How does a small helical protein grip a surface that mixes nonpolar side chains, charged arginines and exposed backbone? Covering nonpolar groups is favorable, but any polar group buried alongside them gives up water and needs a new partner. That is the problem posed by this largely β-stranded site on SycN, a type III secretion chaperone from Pseudomonadota.

Target sequence: MDLQTQRSLEEFLRLSDLCPVRVEARMEFSLPPFRLYIEYTQGRMLLSLARQVEACRRFSTLKALLGHCHPASTQGVALRAYVVGDQQMLSGALVPGSSVTQWIECLKYMRRLLERHAGDRQ

Starting minibinder, 79 residues: MADLSERYSEAQLERLFADYFEQDIEIVERFKSLEVADQLEEQAEALLAAVAGGSPRLRRRFREYRRRLDEIRREIRRR

Folding the sequences together gives this model.
């Protein structure tokens, strides 16, 4: 990871109130009730946000989120919703040249969706 | 599902599907899960089916994507 990219990740993390021991191309953070995954590869940033969902709500939660991941709803951002074990996942990829502000807005949007559709209380 | 050809140009559709396919590969490599691969492939196929008229280029990209997923599936099955 080059120095410019590392500085942008540091700024993103700082503005998101995340404090890693070391900035790396693959990081994960606890943001209860969420877990955040950050992966930077070949100029692309993949942000993934996870929240546990009870088995009885898992299908309906996934279905609701898929409706919001359709290209007509995301203004062309490639959002994906899927399940890993008992975790409801949202992932968004940010193209090379995206700003730190766009990274922050993507994370905020994913968090809002999970809070609305996977949360116990809204 | 809405007809994506009515909302997006051919160039926009190619960029959109390229983003979906590369993102899906990264996700499946990250989680190393056959179940995740199956979920994402099914969703990608449904999105492609929503493109009226079809594009030979998009179909070739989908075949390559499926081939890459199968390679990852073989690696997962090896433990």
């Amino acid at each position: 990871m080059d120095l410019q990219t590392q500085r942008s990740l540091e700024e993103f993390l700082r503005l998101s109130d995340l404090c890693p021991v070391r900035v790396e191309a693959r990081m994960e953070f606890s943001l209860p009730p969420f877990r955040l995954y950050i992966e930077y590869t070949q100029g692309r940033m993949l942000l993934s946000l996870a929240r546990q969902v009870e088995a009885c709500r898992r299908f309906s939660t996934l279905k609701a989120l898929l409706g919001h991941c359709h290209p007509a709803s995301t203004q062309g951002v490639a959002l994906r919703a899927y399940v890993v074990g008992d975790q409801q996942m949202l992932s968004g990829a940010l193209v090379p040249g995206s700003s730190v502000t766009q990274w922050i807005e993507c994370l905020k949007y994913m968090r809002r969706l999970l809070e609305r559709h996977a949360g116990d209380r809204q | 599902m809405a007809d994506l050809s009515e909302r997006y140009s051919e160039a926009q559709l190619e960029r959109l599907f390229a983003d979906y396919f590369e993102q899906d590969i990264e996700i499946v490599e990250r989680f190393k899960s056959l179940e995740v691969a199956d979920q994402l492939e099914e969703q990608a196929e449904a999105l492609l089916a929503a493109v009226a008229g079809g594009s030979p280029r998009l179909r070739r990209r989908f075949r390559e994507y499926r081939r890459r997923l199968d390679e990852i599936r073989r690696e997962i099955r090896r433990r």

Every complex here is a computed model, and every binding outcome is a prediction drawn from such models, not a measurement. Each trial makes several swaps in the parent, the best design so far. Swapped residues always belong to the binder, whose first two helices face the target.

Q: What does M1F/Y20Q/F31E/L40Q do? Met1 rests on target His70, Tyr20 on target Pro71, Ala78 and Arg80, and Phe31 on target Tyr82, Val84 and Met89. Leu40 meets target Arg80 and Tyr82.

A: Predicted affinity falls sharply, and the model cannot place the binder reliably. Trading three large packing side chains for polar ones probably removes too much nonpolar contact.

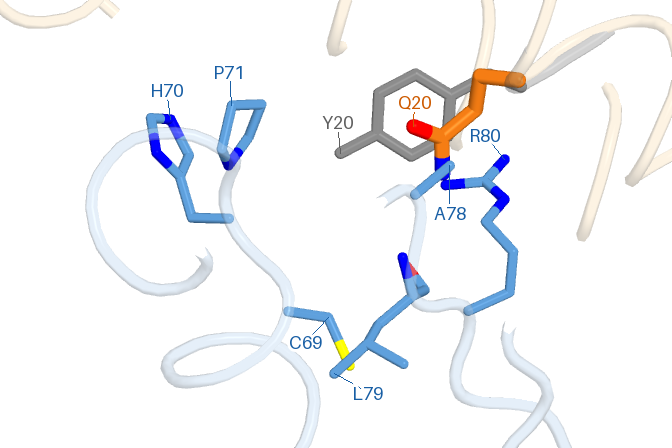
Y20Q, laid onto the parent's pose near target Pro71, Ala78 and Arg80, with the old side chain gray, the new one orange and target residues blue. Only one of the repeated predictions is pictured each time, with dashes for its possible hydrogen bonds; the discussion ignores those that don't recur across predictions.

Q: How does L4K/I27P/R30K fare? Leu4 touches target Pro71, and Ile27 lies against target Arg80, Tyr82 and Ser91. Arg30 pairs with target Glu28, beside target Arg26 and Tyr37.

A: It is predicted to bind far worse. The binder shifts: Lys30 keeps the salt bridge, but Lys4 has no lasting contact and Pro27 reaches only target Tyr82. Proline lacks an amide hydrogen and may distort the first helix.

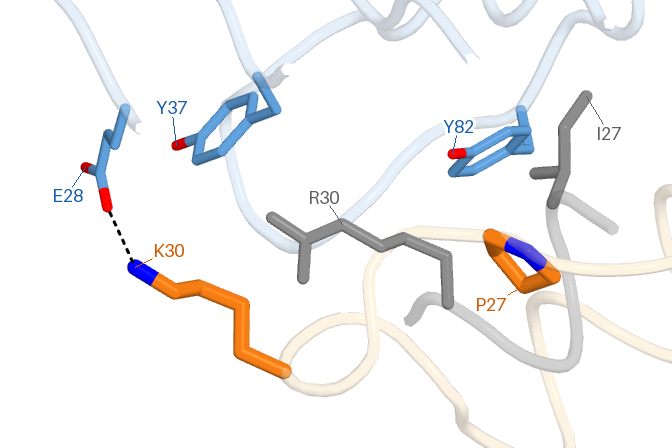
R30K and I27P near target Glu28, Tyr37 and Tyr82, with the parent laid onto the new pose.

Q: What follows from Q23F/I27E/F31M? Gln23 hydrogen-bonds to the target backbone at Ala78, Ser91 and Ala93, while Ile27 and Phe31 share target Tyr82.

A: Predicted affinity drops steeply, with no dependable pose. Phenylalanine may be too bulky at position 23, and glutamate brings a charge to a spot that had nonpolar packing.

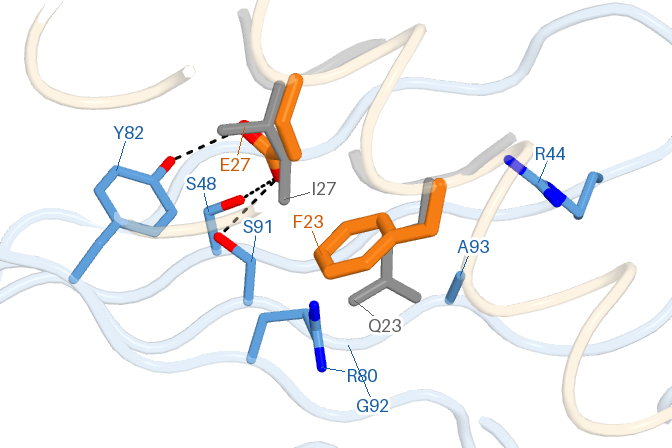
Q23F and I27E beside target Arg80, Tyr82, Ser91 and Ala93.

Q: What about Y8I/D19L/Q23N? Tyr8 hydrogen-bonds to the backbone of target Pro71, Asp19 pairs with target Arg44, and Gln23 bonds to the target's strands.

A: This variant is predicted to bind much worse, and its placement is uncertain. Asparagine may be too short for glutamine's bonds and too polar to compensate by packing, while the other swaps remove further bonding groups.

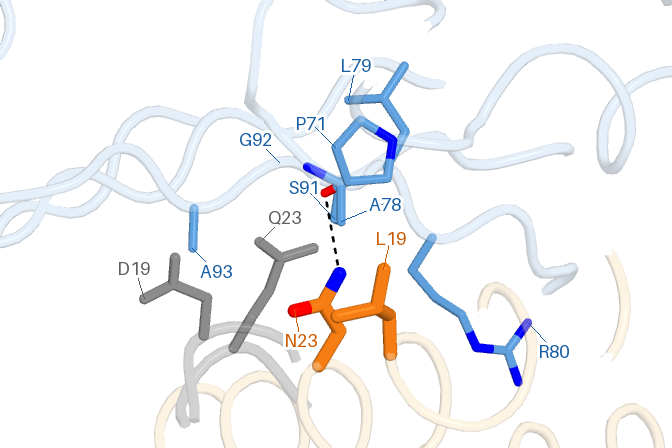
Q23N and D19L with target Ala78, Ser91 and Ala93.

Q: What happens with Y8Q/D24F/R30L? Tyr8 bonds to target Pro71, while Asp24 and Arg30 form salt bridges with target Arg80 and Glu28, respectively.

A: Predicted affinity falls a long way, and no convincing complex forms. Neither nonpolar replacement can make a salt bridge, which plausibly contributes.

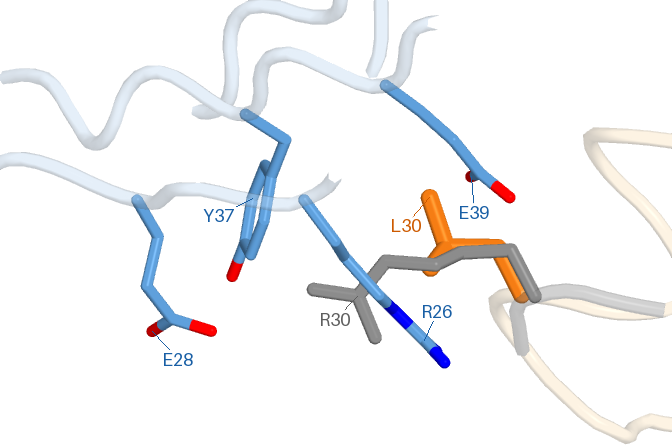
R30L, laid onto the parent's pose near target Arg26, Glu28, Tyr37 and Glu39.

Q: How does M1H/D19L/Q43I/A44Y compare? Met1 touches target His70, and Asp19 pairs with target Arg44. Gln43 meets target Leu66 and bonds to the backbone of target Ala81, while Ala44 grazes target Arg80.

A: Predicted affinity is about level, so the parent stays. Leu19 lies on target Ala78 and Val95, Ile43 keeps target Leu66, and His1 and Tyr44 make only glancing contact. New packing may offset the lost polar bonds.

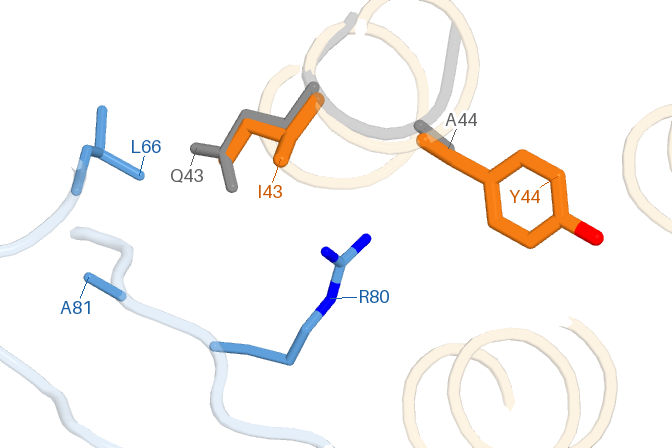
Q43I and A44Y next to target Leu66, Arg80 and Ala81.

Q: What does Q23H/D24Y/E26Q/F31I do? Gln23 bonds to the target's strands, Asp24 pairs with target Arg80, Glu26 brushes target Arg44 and Leu46, and Phe31 covers target Tyr82, Val84 and Met89.

A: Binding is predicted to be far worse. No reliable pose emerges, perhaps because adjacent rings crowd the center of the interface while target Arg80 loses its countercharge.

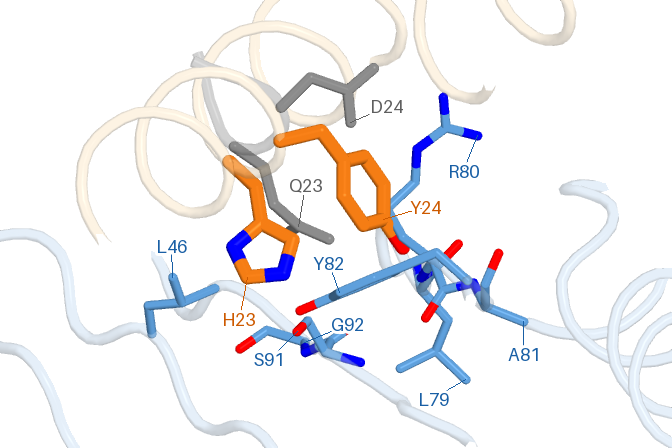
Q23H and D24Y, laid onto the parent's pose near target Leu46, Arg80 and Ser91.

Q: And R7I/D19Q/E22W/V36F? Arg7 touches target Ala72, Asp19 pairs with target Arg44, Glu22 skims that same arginine, and Val36 rests on target Tyr82.

A: Predicted affinity falls. Trp22 gains target Thr41, Arg44 and Ala93, and Phe36 moves to target Val84, but the salt bridge goes and binder Ile27 and Phe31 lose contacts. Added bulk may unsettle the existing fit.

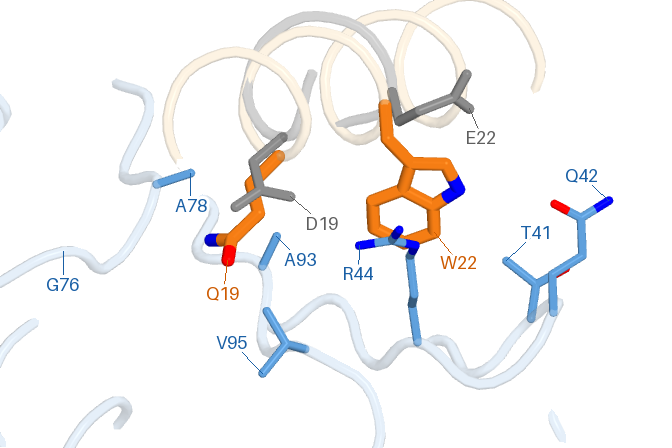
D19Q and E22W with target Thr41, Arg44, Ala93 and Val95.

Q: What comes of L16Y/Y20Q/A44G/E71R? Leu16 touches target Pro71 and Gly76, and Tyr20 covers target Pro71, Ala78 and Arg80. Ala44 grazes target Arg80, and Glu71 has no lasting contact.

A: The variant is predicted to bind worse. Tyr16 bonds to the backbone of target Cys69, but Gln20 keeps only target Arg80, and binder Gln23 loses its bond to target Ala93. These losses may outweigh the gain, and glycine could loosen the second helix.

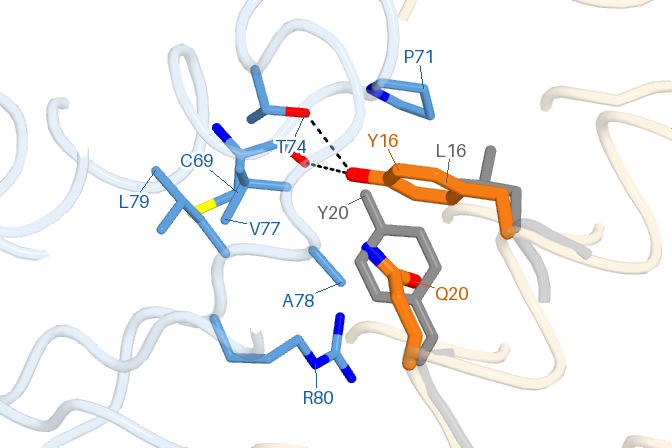
L16Y and Y20Q near target Cys69, Pro71, Ala78 and Arg80.

Q: How does L16Y/Y20A/Q23L/E71R fare? Leu16 and Tyr20 share target Pro71, Gln23 bonds to the target's strands, and Glu71 lies off the interface.

A: Predicted affinity rises, and this becomes the parent. Tyr16 bonds to the backbone of target His70 and spreads across target Pro71, Gly76, Val77 and Ala78. Ala20 makes little contact, while Leu23 lies against target Arg80, Ser91, Gly92 and Ala93. Alanine may make room for the tyrosine, and leucine's packing apparently stands in for glutamine's hydrogen bonds. The previous trial also carries L16Y/E71R, so any benefit from that pair depends on context.

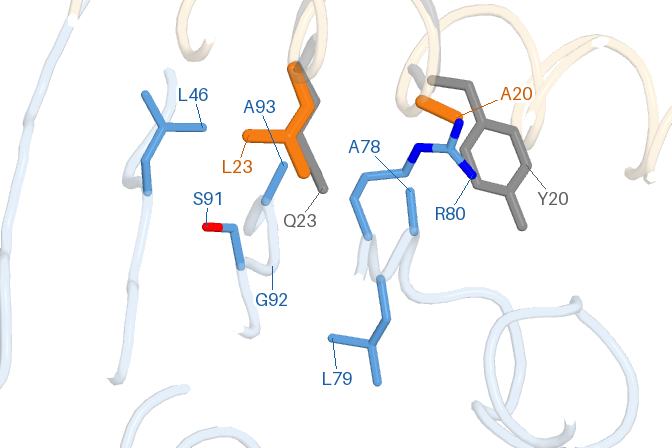
Q23L and Y20A with target Ala78, Arg80, Ser91, Gly92 and Ala93.

Q: What about Y8A/A20L/Q39M/L40S? Tyr8 contacts target Pro71 and Ala72, and Ala20 skims target Ala78 and Arg80. Gln39 and Leu40 share target Tyr82 and bond to target Val83 and Arg80, respectively.

A: Predicted affinity falls heavily. Leu20 adds packing, but Ala8 disengages, Met39 loses the hydrogen bond and Ser40 scarcely reaches the target. Binder Gln43 also loses its bond to target Ala81, suggesting a poorly seated second helix.

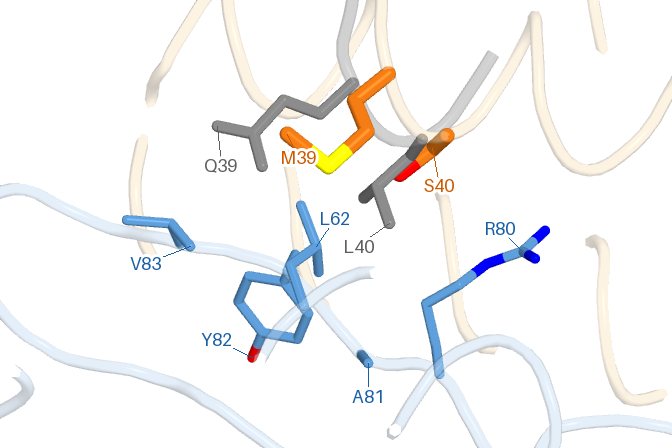
Q39M and L40S beside target Leu62, Arg80, Tyr82 and Val83.

Q: What follows from R7M/Y16E/E26D/L40V? Arg7 touches target Ala72, Tyr16 covers the loop around target Pro71, Glu26 meets target Leu46, and Leu40 contacts target Arg80 and Tyr82.

A: It is predicted to bind much worse. Asp26 gains a salt bridge to target Arg44, but the other three new residues make little or no contact. One exposed ion pair probably cannot repay that much lost packing.

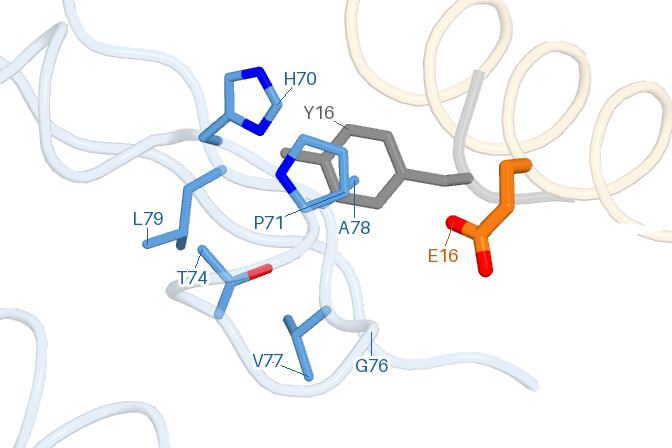
Y16E near target His70, Pro71, Gly76 and Ala78.

Q: How does Y16L/A20F/L23G/I27M compare? Tyr16 covers the target loop, Ala20 skims target Ala78, Leu23 lies along target Ser91 to Ala93, and Ile27 touches target Arg80 and Tyr82.

A: Predicted affinity falls. Phe20 reaches target Pro71, Ala78 and Arg80, and Met27 meets target Leu46 and Tyr82, but Leu16 covers less and Gly23 almost nothing. A ring at position 20 seems unable to make up for the smaller neighbors.

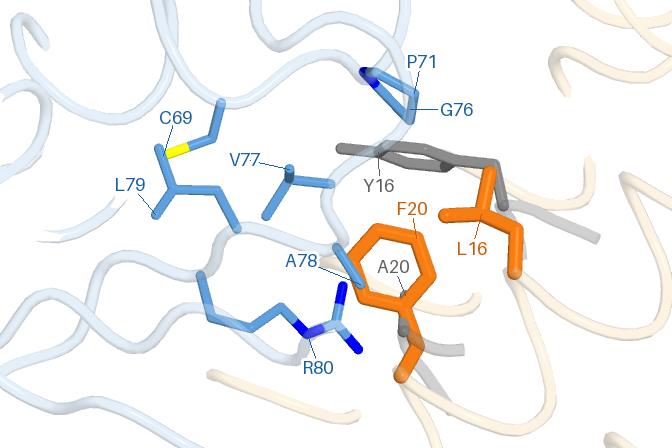
Y16L and A20F with target Pro71, Ala78 and Arg80.

Q: What happens with D3R/I27P/F31M/R63E? Asp3 and Arg63 have no lasting target contacts. Ile27 touches target Arg80 and Tyr82, and Phe31 target Tyr82 and Val84.

A: Much worse binding is predicted. Met31 keeps its partners and adds target Met89, but Pro27 loses target Arg80, and binder Arg30 loses a salt bridge to target Glu39. Helix strain from proline is again a likely contributor.

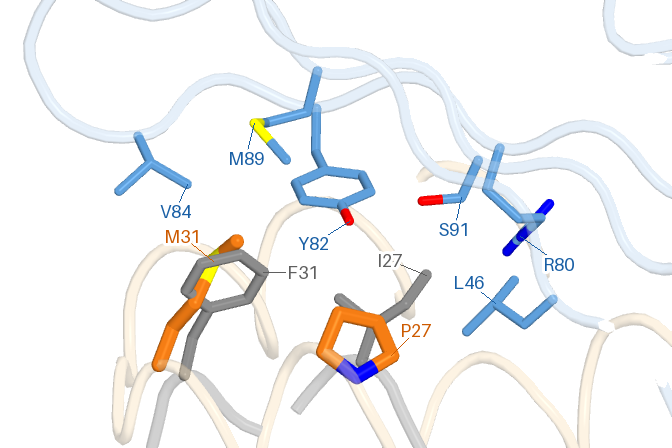
F31M and I27P beside target Arg80, Tyr82, Val84 and Met89.

Q: And Y16L/L23P/Q43N? Tyr16 spans the target loop, Leu23 covers target Arg80 and Ser91 to Ala93, and Gln43 meets target Leu66 and Ala81.

A: Predicted affinity falls sharply. Leu16 retains only target Pro71, Pro23 retains only target Ala93, and Asn43 bonds to target Arg80 instead of Ala81. Thinner packing and a disturbed helix probably combine.

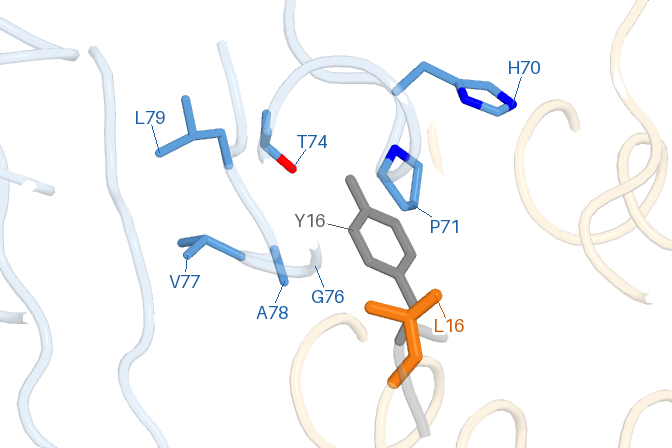
Y16L near target His70, Pro71, Val77 and Ala78.

Q: What does Y8R/F31Y/A50M do? Tyr8 contacts target Pro71 and Ala72, Phe31 rests on target Tyr82 and Val84, and Ala50 has no lasting contact.

A: The variant is predicted to bind better and becomes the parent. Tyr31 keeps the same partners, Arg8 disengages and Met50 just brushes target His70. Binder Leu13 and Leu47 now reach target Pro71, and binder Val51 reaches target His70. Closer seating there may help, though the swapped residues' own contacts do not explain the gain.

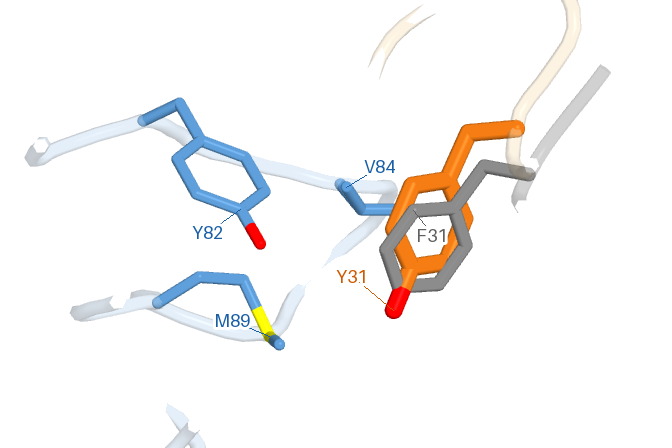
F31Y with target Tyr82, Val84 and Met89.

Q: What comes of L58I/R63E/I72L/R74E? All four residues sit in the binder's third helix, without lasting target contacts.

A: Predicted affinity is essentially unchanged, and the parent stays. The replacements also remain off the interface, which probably explains the result.

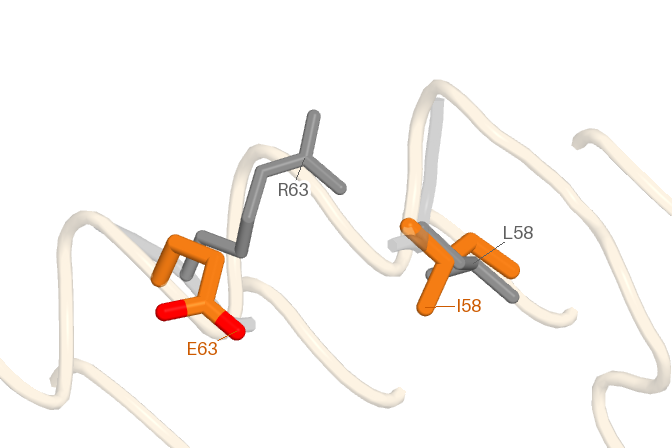
L58I and R63E, with no target residue close enough to draw.

The best design overall carries Y8R/L16Y/Y20A/Q23L/F31Y/A50M/E71R. It has a confidently modeled interface and is predicted to bind better than the start.

Final sequence: MADLSERRSEAQLERYFADAFELDIEIVERYKSLEVADQLEEQAEALLAMVAGGSPRLRRRFREYRRRLDRIRREIRRR

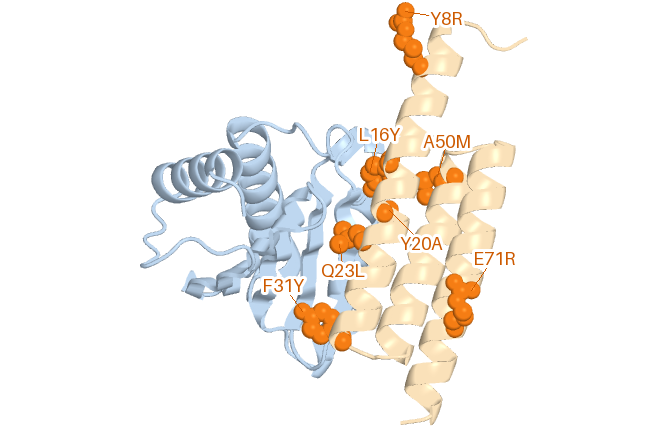
The final complex, with the target pale blue, the binder pale orange and side chains that differ from the start as orange spheres.

Because every trial combines swaps, preferences at single positions remain inferences. The predictions favor nonpolar coverage along the binder's first helix: tyrosine at 16 over the loop around target Pro71, together with a small alanine at 20 and leucine at 23 against the strands. Target Tyr82 is best surrounded by binder Ile27, Val36, Leu40 and an aromatic ring at 31. Binder Leu13, Leu47 and Val51 complete the cover over target His70 and Pro71.

The favored designs also keep specific polar partners: binder Asp24 for target Arg80, and binder Gln39 and Gln43 for the target backbone at Val83 and Ala81. The predictions argue against proline in the first helix, rings at 23 or 24, glycine or asparagine at 23, and smaller or polar replacements for Leu40, especially when a new contact at the rim comes at the expense of central packing.